The target was an acyl-CoA thioesterase from Chloroflexota.

Target sequence: MDIHTYPFSIPVEVVFRDVDAFTHVNNAVYFTYFETARIKFITHALGVERANEIPLILAEAACTYKTPAYMGELLLVGMRVSHVGTKSFHMEYEVTSRTDGRMIALGRTVQVMFDYDTGQTIPIPDDLRATLHKYR

Starting minibinder sequence: SEPGENEFEIAYTRIVNRYDYPSQAAYVAAAQDEILRQLAREHPRLAARVGEIQKRIEVKIAIPLGSNGDAEVRMRFFFPKEWRQ

Predicted structure:
């Protein structure tokens, strides 16, 4: 699990609201970590103004849990683009501990370009498409 | 994913309206709570031991395009066969 397996990554600190009564991260919260990584990737790649113009709907998300994460733990969320379609793209995520390198969770999401005003799917714009291919 | 040679699967699905919740984590957690309550009603001994199989739990979310806020949350639990009673 090297940092070079995923071309984009962000740090995440586990905070109090992330954990359940038993002090480990609630399974549902990992989907928020994936969302944060995705948003930061698009912002990093295209800048904040352009990133705010990209209309996406999350069509699918999945998480496989390996080991728990605990309050105060520092995590690394790695991300790569695993598929680029005409109107959709897939991302894969790896959550590891920055403290001991422990594999915590694996994730997968499917994003679809979606015009909320018309209710229609639309093609991936050329600038986003080019960026997605760079991060495969 | 399929059960291993010495595992069996129990799975549940809940549909929630994502617009009733402030976040994805919130509606997933609510769906998980409902699913865990169903597991406890139908399989109380297994439910008591869910923490022992954490790495054999899968959570998947699907949002049907054109739905009116529906999010489908599915949990799959892979238990050891020797726990089947």
């Amino acid at each position: 699990m090297d940092i070079h397996t995923y071309p984009f990554s962000i740090p995440v600190e586990v905070v109090f609201r992330d954990v359940d009564a038993f002090t480990h991260v609630n399974n549902a919260v990992y989907f928020t970590y994936f969302e944060t990584a995705r948003i930061k990737f698009i912002t990093h790649a295209l800048g904040v103004e352009r990133a705010n113009e990209i209309p996406l709907i999350l069509a699918e998300a999945a998480c496989t849990y390996k080991t728990p994460a605990y309050m105060g733990e520092l995590l690394l969320v790695g991300m790569r683009v695993s598929h680029v379609g005409t109107k959709s793209f897939h991302m894969e995520y790896e959550v590891t501990s920055r403290t001991d390198g422990r594999m915590i969770a694996l994730g997968r999401t499917v994003q679809v370009m979606f015009d909320y005003d018309t209710g229609q799917t639309i093609p991936i714009p050329d600038d986003l498409r080019a960026t997605l291919h760079k991060y495969r | 994913s399929e059960p291993g040679e010495n595992e069996f699967e129990i799975a549940y699905t809940r549909i929630v309206n994502r617009y009733d919740y402030p976040s994805q984590a919130a509606y997933v957690a609510a769906a998980q709570d409902e699913i865990l309550r169903q597991l406890a009603r139908e399989h109380p001994r297994l439910a008591a031991r869910v923490g022992e199989i954490q790495k054999r739990i899968e959570v998947k979310i699907a949002i049907p395009l054109g739905s009116n806020g529906d999010a489908e949350v599915r949990m799959r639990f892979f238990f050891p066969k020797e726990w089947r009673q």

All structures and binding outcomes here came from prediction, not measurement.

R to E at position 18, when placed in the starting binder, left predicted binding where it was. This loop arginine had only grazed the target's I57, and the glutamate made no lasting contact, so the charge reversal probably lay too far out to matter. The starting design remained the running best.

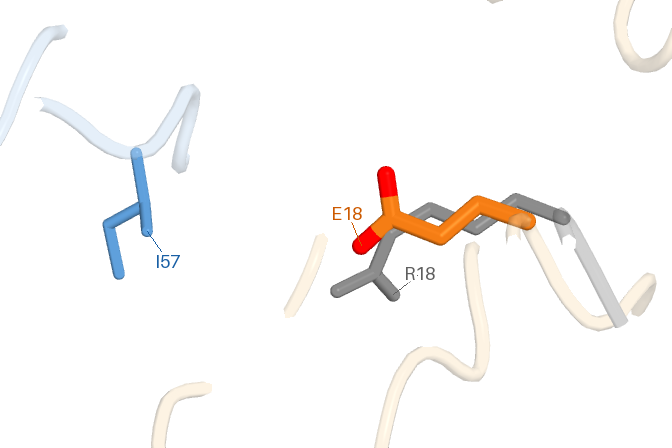
R to E at position 18 beside the target's I57, with the old side chain gray, the new one orange and target residues blue. Each close-up shows one of several predicted models, with close polar atoms joined by dashes; the text goes by what most predictions agree on, which may be fewer bonds.

V to F at position 28 in the binder, compared with the running best, produced equivalent predicted binding. The valine, in the first helix, had rested against the target's helical residues A28 and F31. The phenylalanine kept both and also reached N27, to no evident benefit, and was not kept.

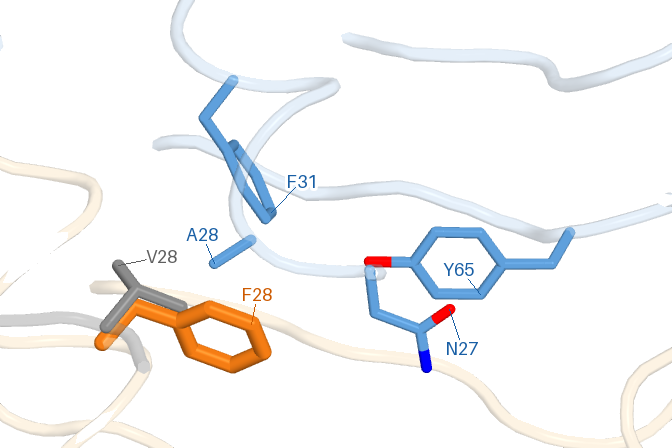
V to F at position 28, with the target's N27, A28, F31 and Y65.

In simulations of the complex, the variant with Q to F at position 54 was predicted to bind more favorably than the running best. The loop glutamine had hydrogen-bonded to the target's N27, whereas the phenylalanine lay along Y65, K66, T67 and P68. The binder's Q32 also gained a hydrogen bond to the target's N26. A broad ring probably suited the tyrosine, proline and lysine methylenes of this patch. The variant became the running best.

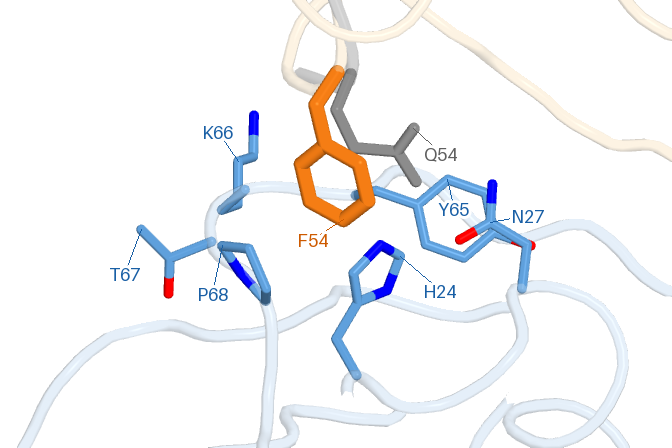
Q to F at position 54, with the target's H24, N27, Y65, K66, T67 and P68.

A to L at position 29 did not shift predicted binding. The alanine, in the first helix, had brushed the target's A28, and the leucine only skimmed N26 and A28. The extra hydrophobic bulk apparently found nowhere to settle, and the alanine stayed.

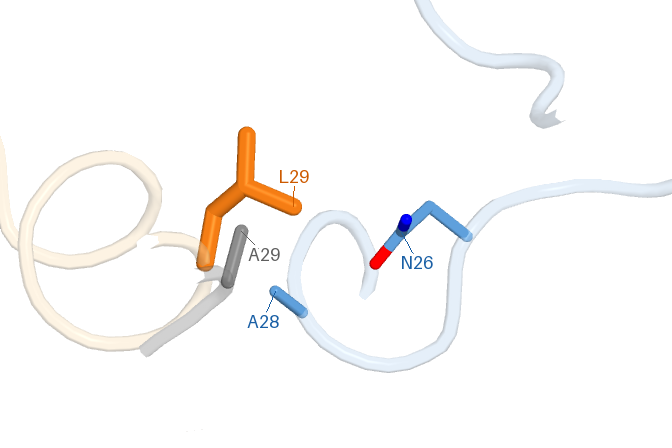
A to L at position 29, with the target's N26 and A28.

K to R at position 60 gave modelled binding equivalent to that of the running best. The lysine, on the binder's second strand, had touched the target's E60 and A62 and formed a salt bridge with E60, while lying near the like charge of R108. The arginine stayed against A62 and near R108 but lost the bridge, which therefore seemed to contribute little. The lysine was retained.

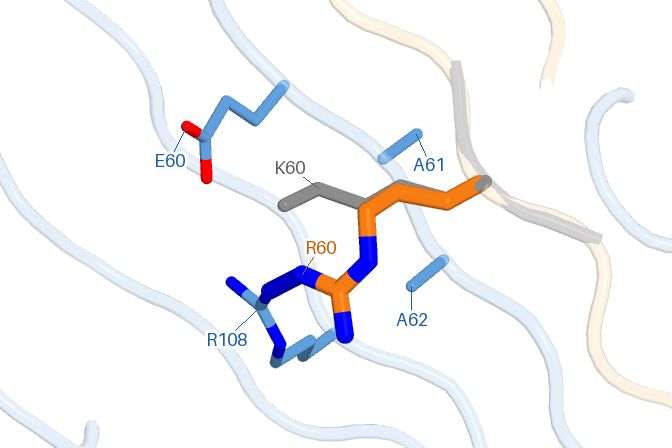
K to R at position 60, with the target's E60, A61, A62 and R108.

In simulations, the variant with A to F at position 62 was predicted to bind as favorably as the running best. In this loop just past the second strand, both alanine and phenylalanine made only glancing contact with the target's A59 and E60. The ring added no real packing and was dropped.

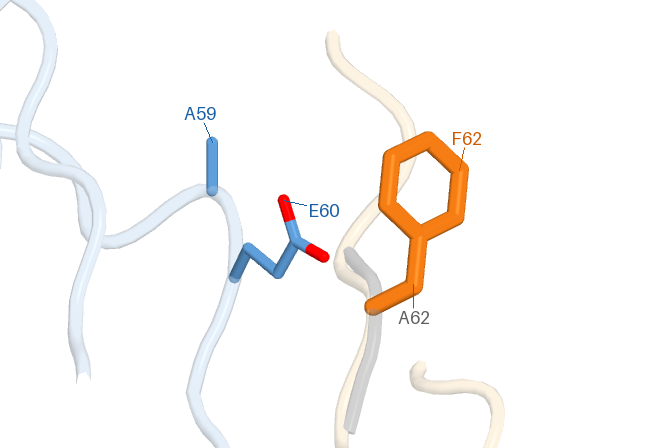
A to F at position 62, with the target's A59 and E60.

V to I at position 28 and K to P at position 55, placed together in the running best, shifted predicted binding favorably. The isoleucine met the target's A28 and F31 as the valine had, while the loop proline gave up the lysine's contact with K66. The binder's I57 gained a backbone hydrogen bond to the target's Y65, although Q32 lost its bond to N26 and F54 lost touch with Y65.

Isoleucine may have filled the space more fully, or proline may have steadied the approach to the strand, but neither was tested alone. Both were carried forward.

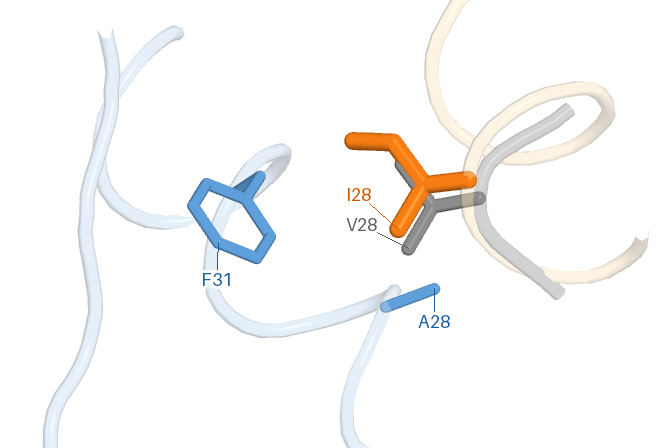
V to I at position 28, with the target's A28 and F31.

V to Y at position 59 produced looser predicted binding than the running best. The valine, on the second strand, had nestled against the target's F31 and Y65. The tyrosine kept the backbone hydrogen bond to C63 and the F31 contact, but traded Y65 for N27.

The binder's Q32 and F54 regained N26 and Y65, respectively, yet its K60 came away from the target's A62, and its I63 from A59. The large ring probably crowded the space and disturbed the neighboring strand, so the valine stayed.

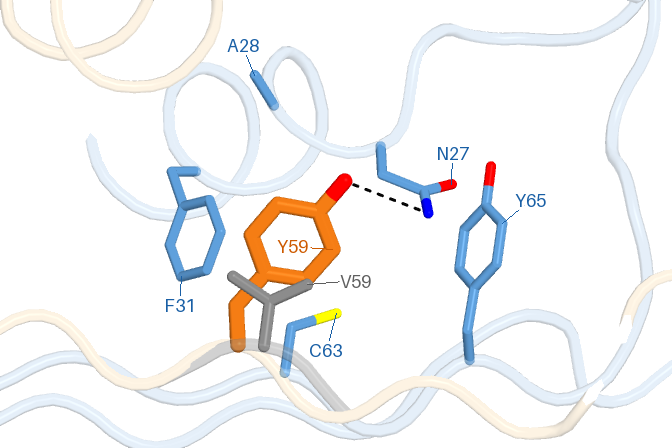
V to Y at position 59, with the target's N27, A28, F31, C63 and Y65.

In simulations, the variant with A to S at position 11 and I to V at position 61 matched the running best in predicted binding. Position 11, on the first strand, had no persistent target contact with either residue. On the second strand, the shorter valine lost the isoleucine's packing with the target's F31 and A61 but preserved the backbone hydrogen bond to A61, and the binder's F54 regained Y65. Backbone pairing may have mattered more here than side-chain length. Neither substitution was kept.

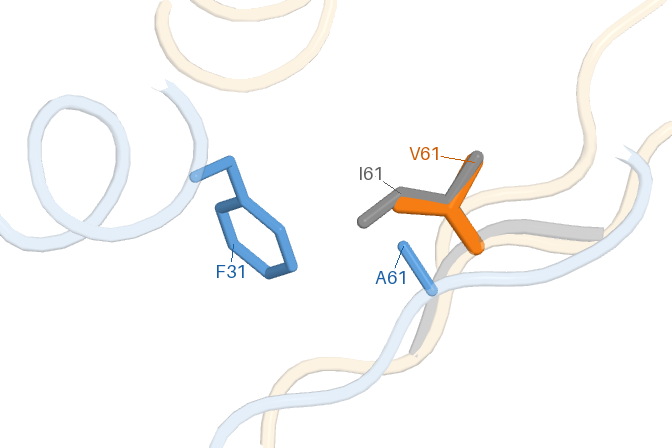
I to V at position 61, with the target's F31 and A61.

E to D at position 58 and K to P at position 60 together shifted predicted binding sharply for the worse. Both lay on the second strand, where the glutamate had grazed the target's C63 and T64 and the lysine had engaged E60 and A62. The variant could not be placed reliably on the target, so its contacts were unknown. Proline lacks an amide hydrogen and aspartate favors strands poorly, so either could have disrupted the strand. Both were discarded.

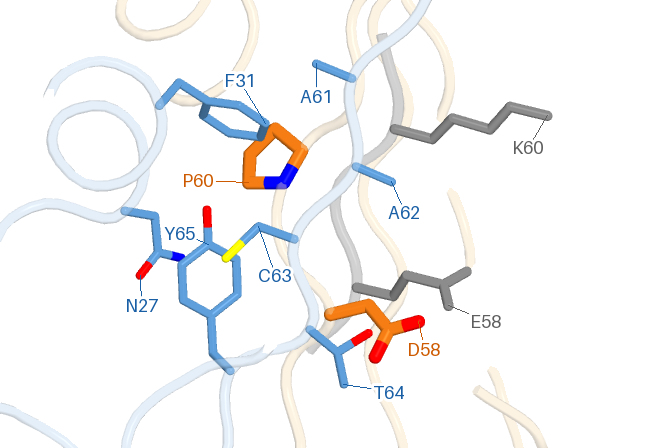
K to P at position 60 and E to D at position 58, laid onto the earlier design's pose, with target residues including F31 and A61 through Y65.

A to L at position 62 produced predicted binding on a par with the running best. Where the alanine had skimmed the target's A59 and E60, the leucine leaned against E60, and the binder's F54 recovered Y65. As with phenylalanine, added bulk seemed to offer little, and the running best stood.

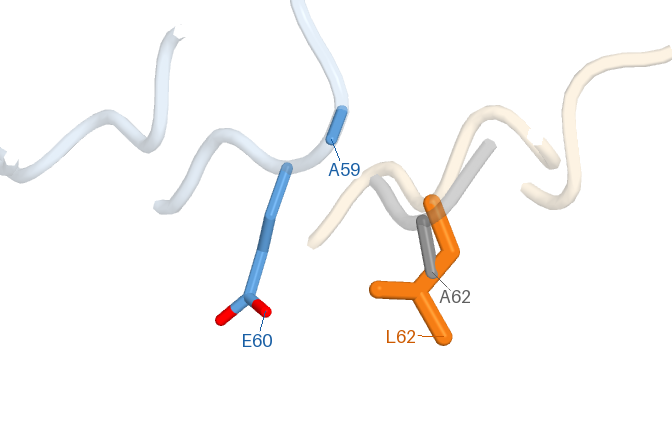
A to L at position 62, with the target's A59 and E60.

In simulations, the variant with K to D at position 60 was predicted to bind about as well as the running best. The aspartate exchanged the lysine's contacts with the target's E60 and A62 for a salt bridge to R108, and the binder's F54 again met Y65. With opposite target charges nearby, either sign probably found both attraction and repulsion. The substitution was not adopted.

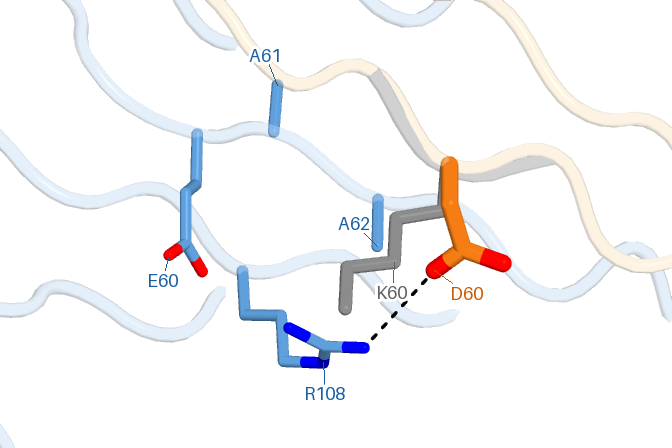
K to D at position 60, with the target's E60, A61, A62 and R108.

A to P at position 62, when placed in the running best, shifted predicted binding very favorably. The proline lost even the alanine's faint contact with the target's A59 and E60, but the binder moved and its strand pairing slid by two residues. The binder's I57 now hydrogen-bonded through its backbone to the target's C63 instead of Y65, and took over V59's place against F31 and Y65. V59 paired with the target's A61, I61 with A59, and P55 with Y65.

The binder's Q32 also gained hydrogen bonds to the target's N26 and N27, and F54 regained Y65. Since phenylalanine and leucine had changed little here, proline probably acted by constraining the backbone in favor of the new alignment. This variant became the running best.

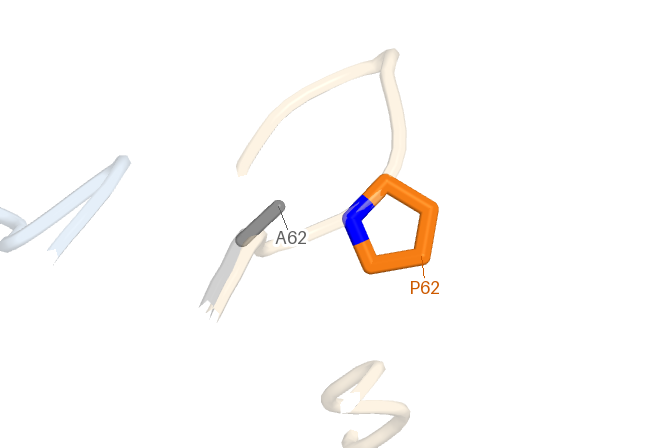
A to P at position 62, with the old binder laid onto the new pose and no target residue close enough to be drawn.

I to Y at position 28 and F to D at position 54 produced far looser predicted binding, with no trustworthy placement on the target. The isoleucine had sat against the target's A28 and F31, and the phenylalanine had covered Y65 through P68. A bulky tyrosine could have crowded the first site and a small, charged aspartate could have left the second bare, but their effects were not separable. Neither was kept.

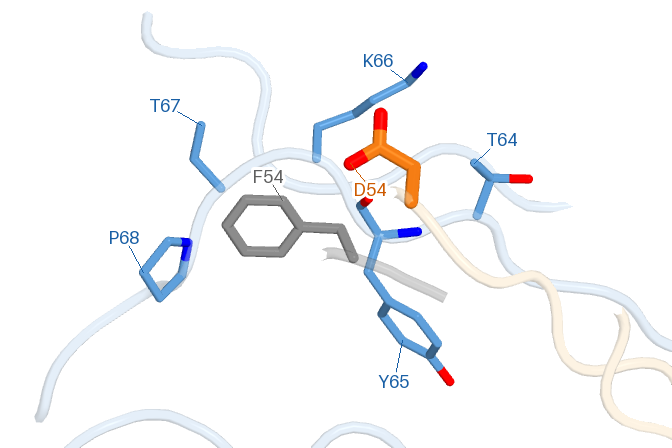
F to D at position 54, with the target's T64, Y65, K66, T67 and P68.

In simulations, the variant with F to V at position 54 was predicted to bind less favorably than the running best. Of the target stretch from Y65 to P68, the valine reached only Y65. The binder's I63 picked up the target's I57, but Q24 lost F31, Q32 lost its bond to N26, and L65 lost A59. Hydrophobicity alone seemed insufficient without the ring's reach, and the phenylalanine stayed.

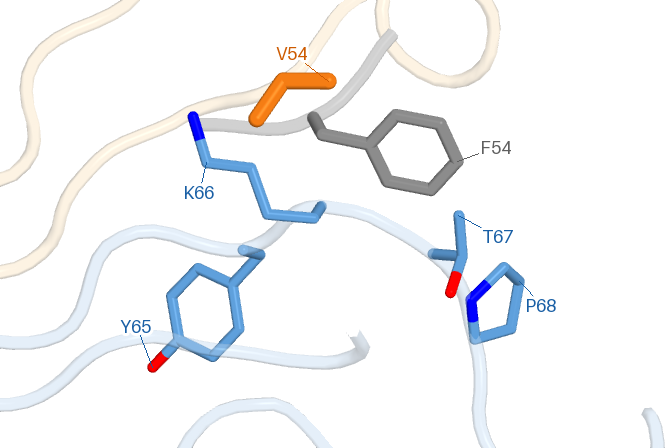
F to V at position 54, with the target's Y65, K66, T67 and P68.

I to F at position 28 shifted predicted binding strongly in the unfavorable direction. The ring still touched the target's A28 and F31, but the binder's Q24, Q32 and L65 lost their respective contacts with F31, N26 and A59. Phenylalanine had been tolerated here in the starting design, which suggested that the realigned interface left less room for it. The isoleucine was retained.

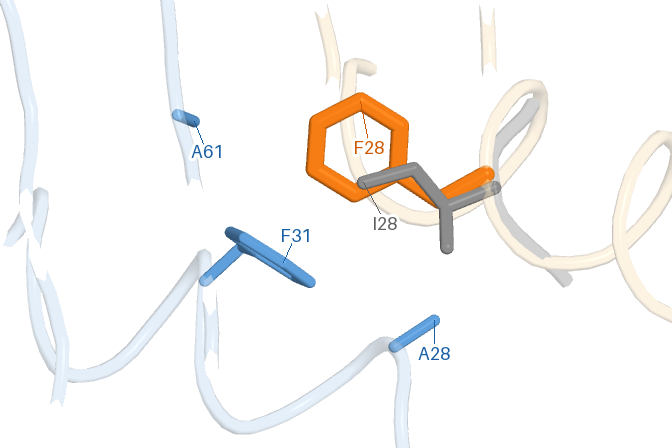
I to F at position 28, with the target's A28, F31 and A61.

Q to M at position 24 produced predicted binding equivalent to that of the running best. In the first helix, the methionine kept the glutamine's contact with the target's F31 and added L58, but the binder's L65 came away from I57, A59 and V112. The hydrophobic gain and loss may have cancelled, and the glutamine stayed.

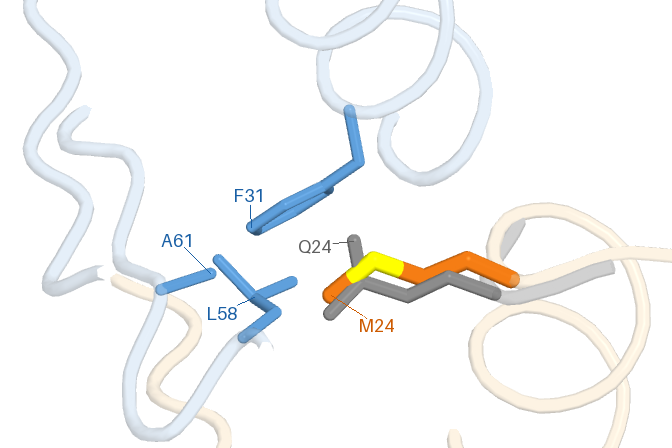
Q to M at position 24, with the target's F31, L58 and A61.

The best design overall carried V to I at position 28, Q to F at position 54, K to P at position 55 and A to P at position 62. It had a confidently modelled interface and was predicted to bind far better than the starting design.

Final sequence: SEPGENEFEIAYTRIVNRYDYPSQAAYIAAAQDEILRQLAREHPRLAARVGEIFPRIEVKIPIPLGSNGDAEVRMRFFFPKEWRQ

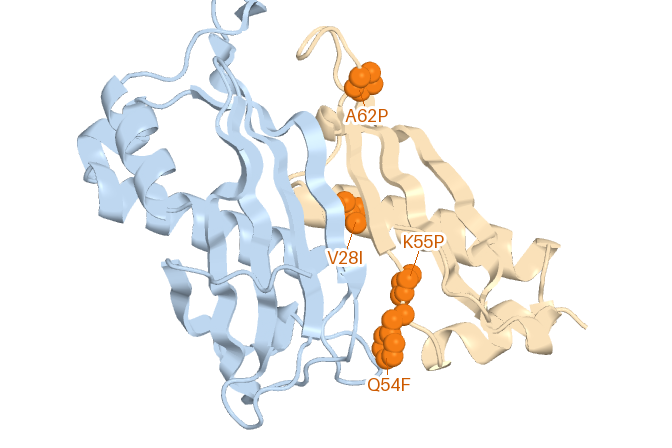
The final complex, with the target pale blue, the binder pale orange and side chains that differ from the start as orange spheres.

The predictions favored a binder that paired its backbone with the target's strand from A59 to Y65, using P55, I57, V59 and I61, with proline at position 62 apparently setting the alignment. They favored a broad aromatic side chain at position 54 over the target's Y65 through P68, and branched aliphatic side chains at positions 28 and 57 against F31. Around this core, the binder's Q24 and A25 met the target's F31 and A28, Q32 and R56 supplied hydrogen bonds to N26, N27 and T64, and L65 covered I57, A59 and V112.

The predictions disfavored a small residue at binder position 54, an aromatic ring at 28 in the final alignment, and tyrosine at 59 in the earlier one. Proline at 60 with aspartate at 58 also fared badly. Charge reversals at 18 and 60 and hydrophobic substitutions at 24 and 29 brought no predicted gain.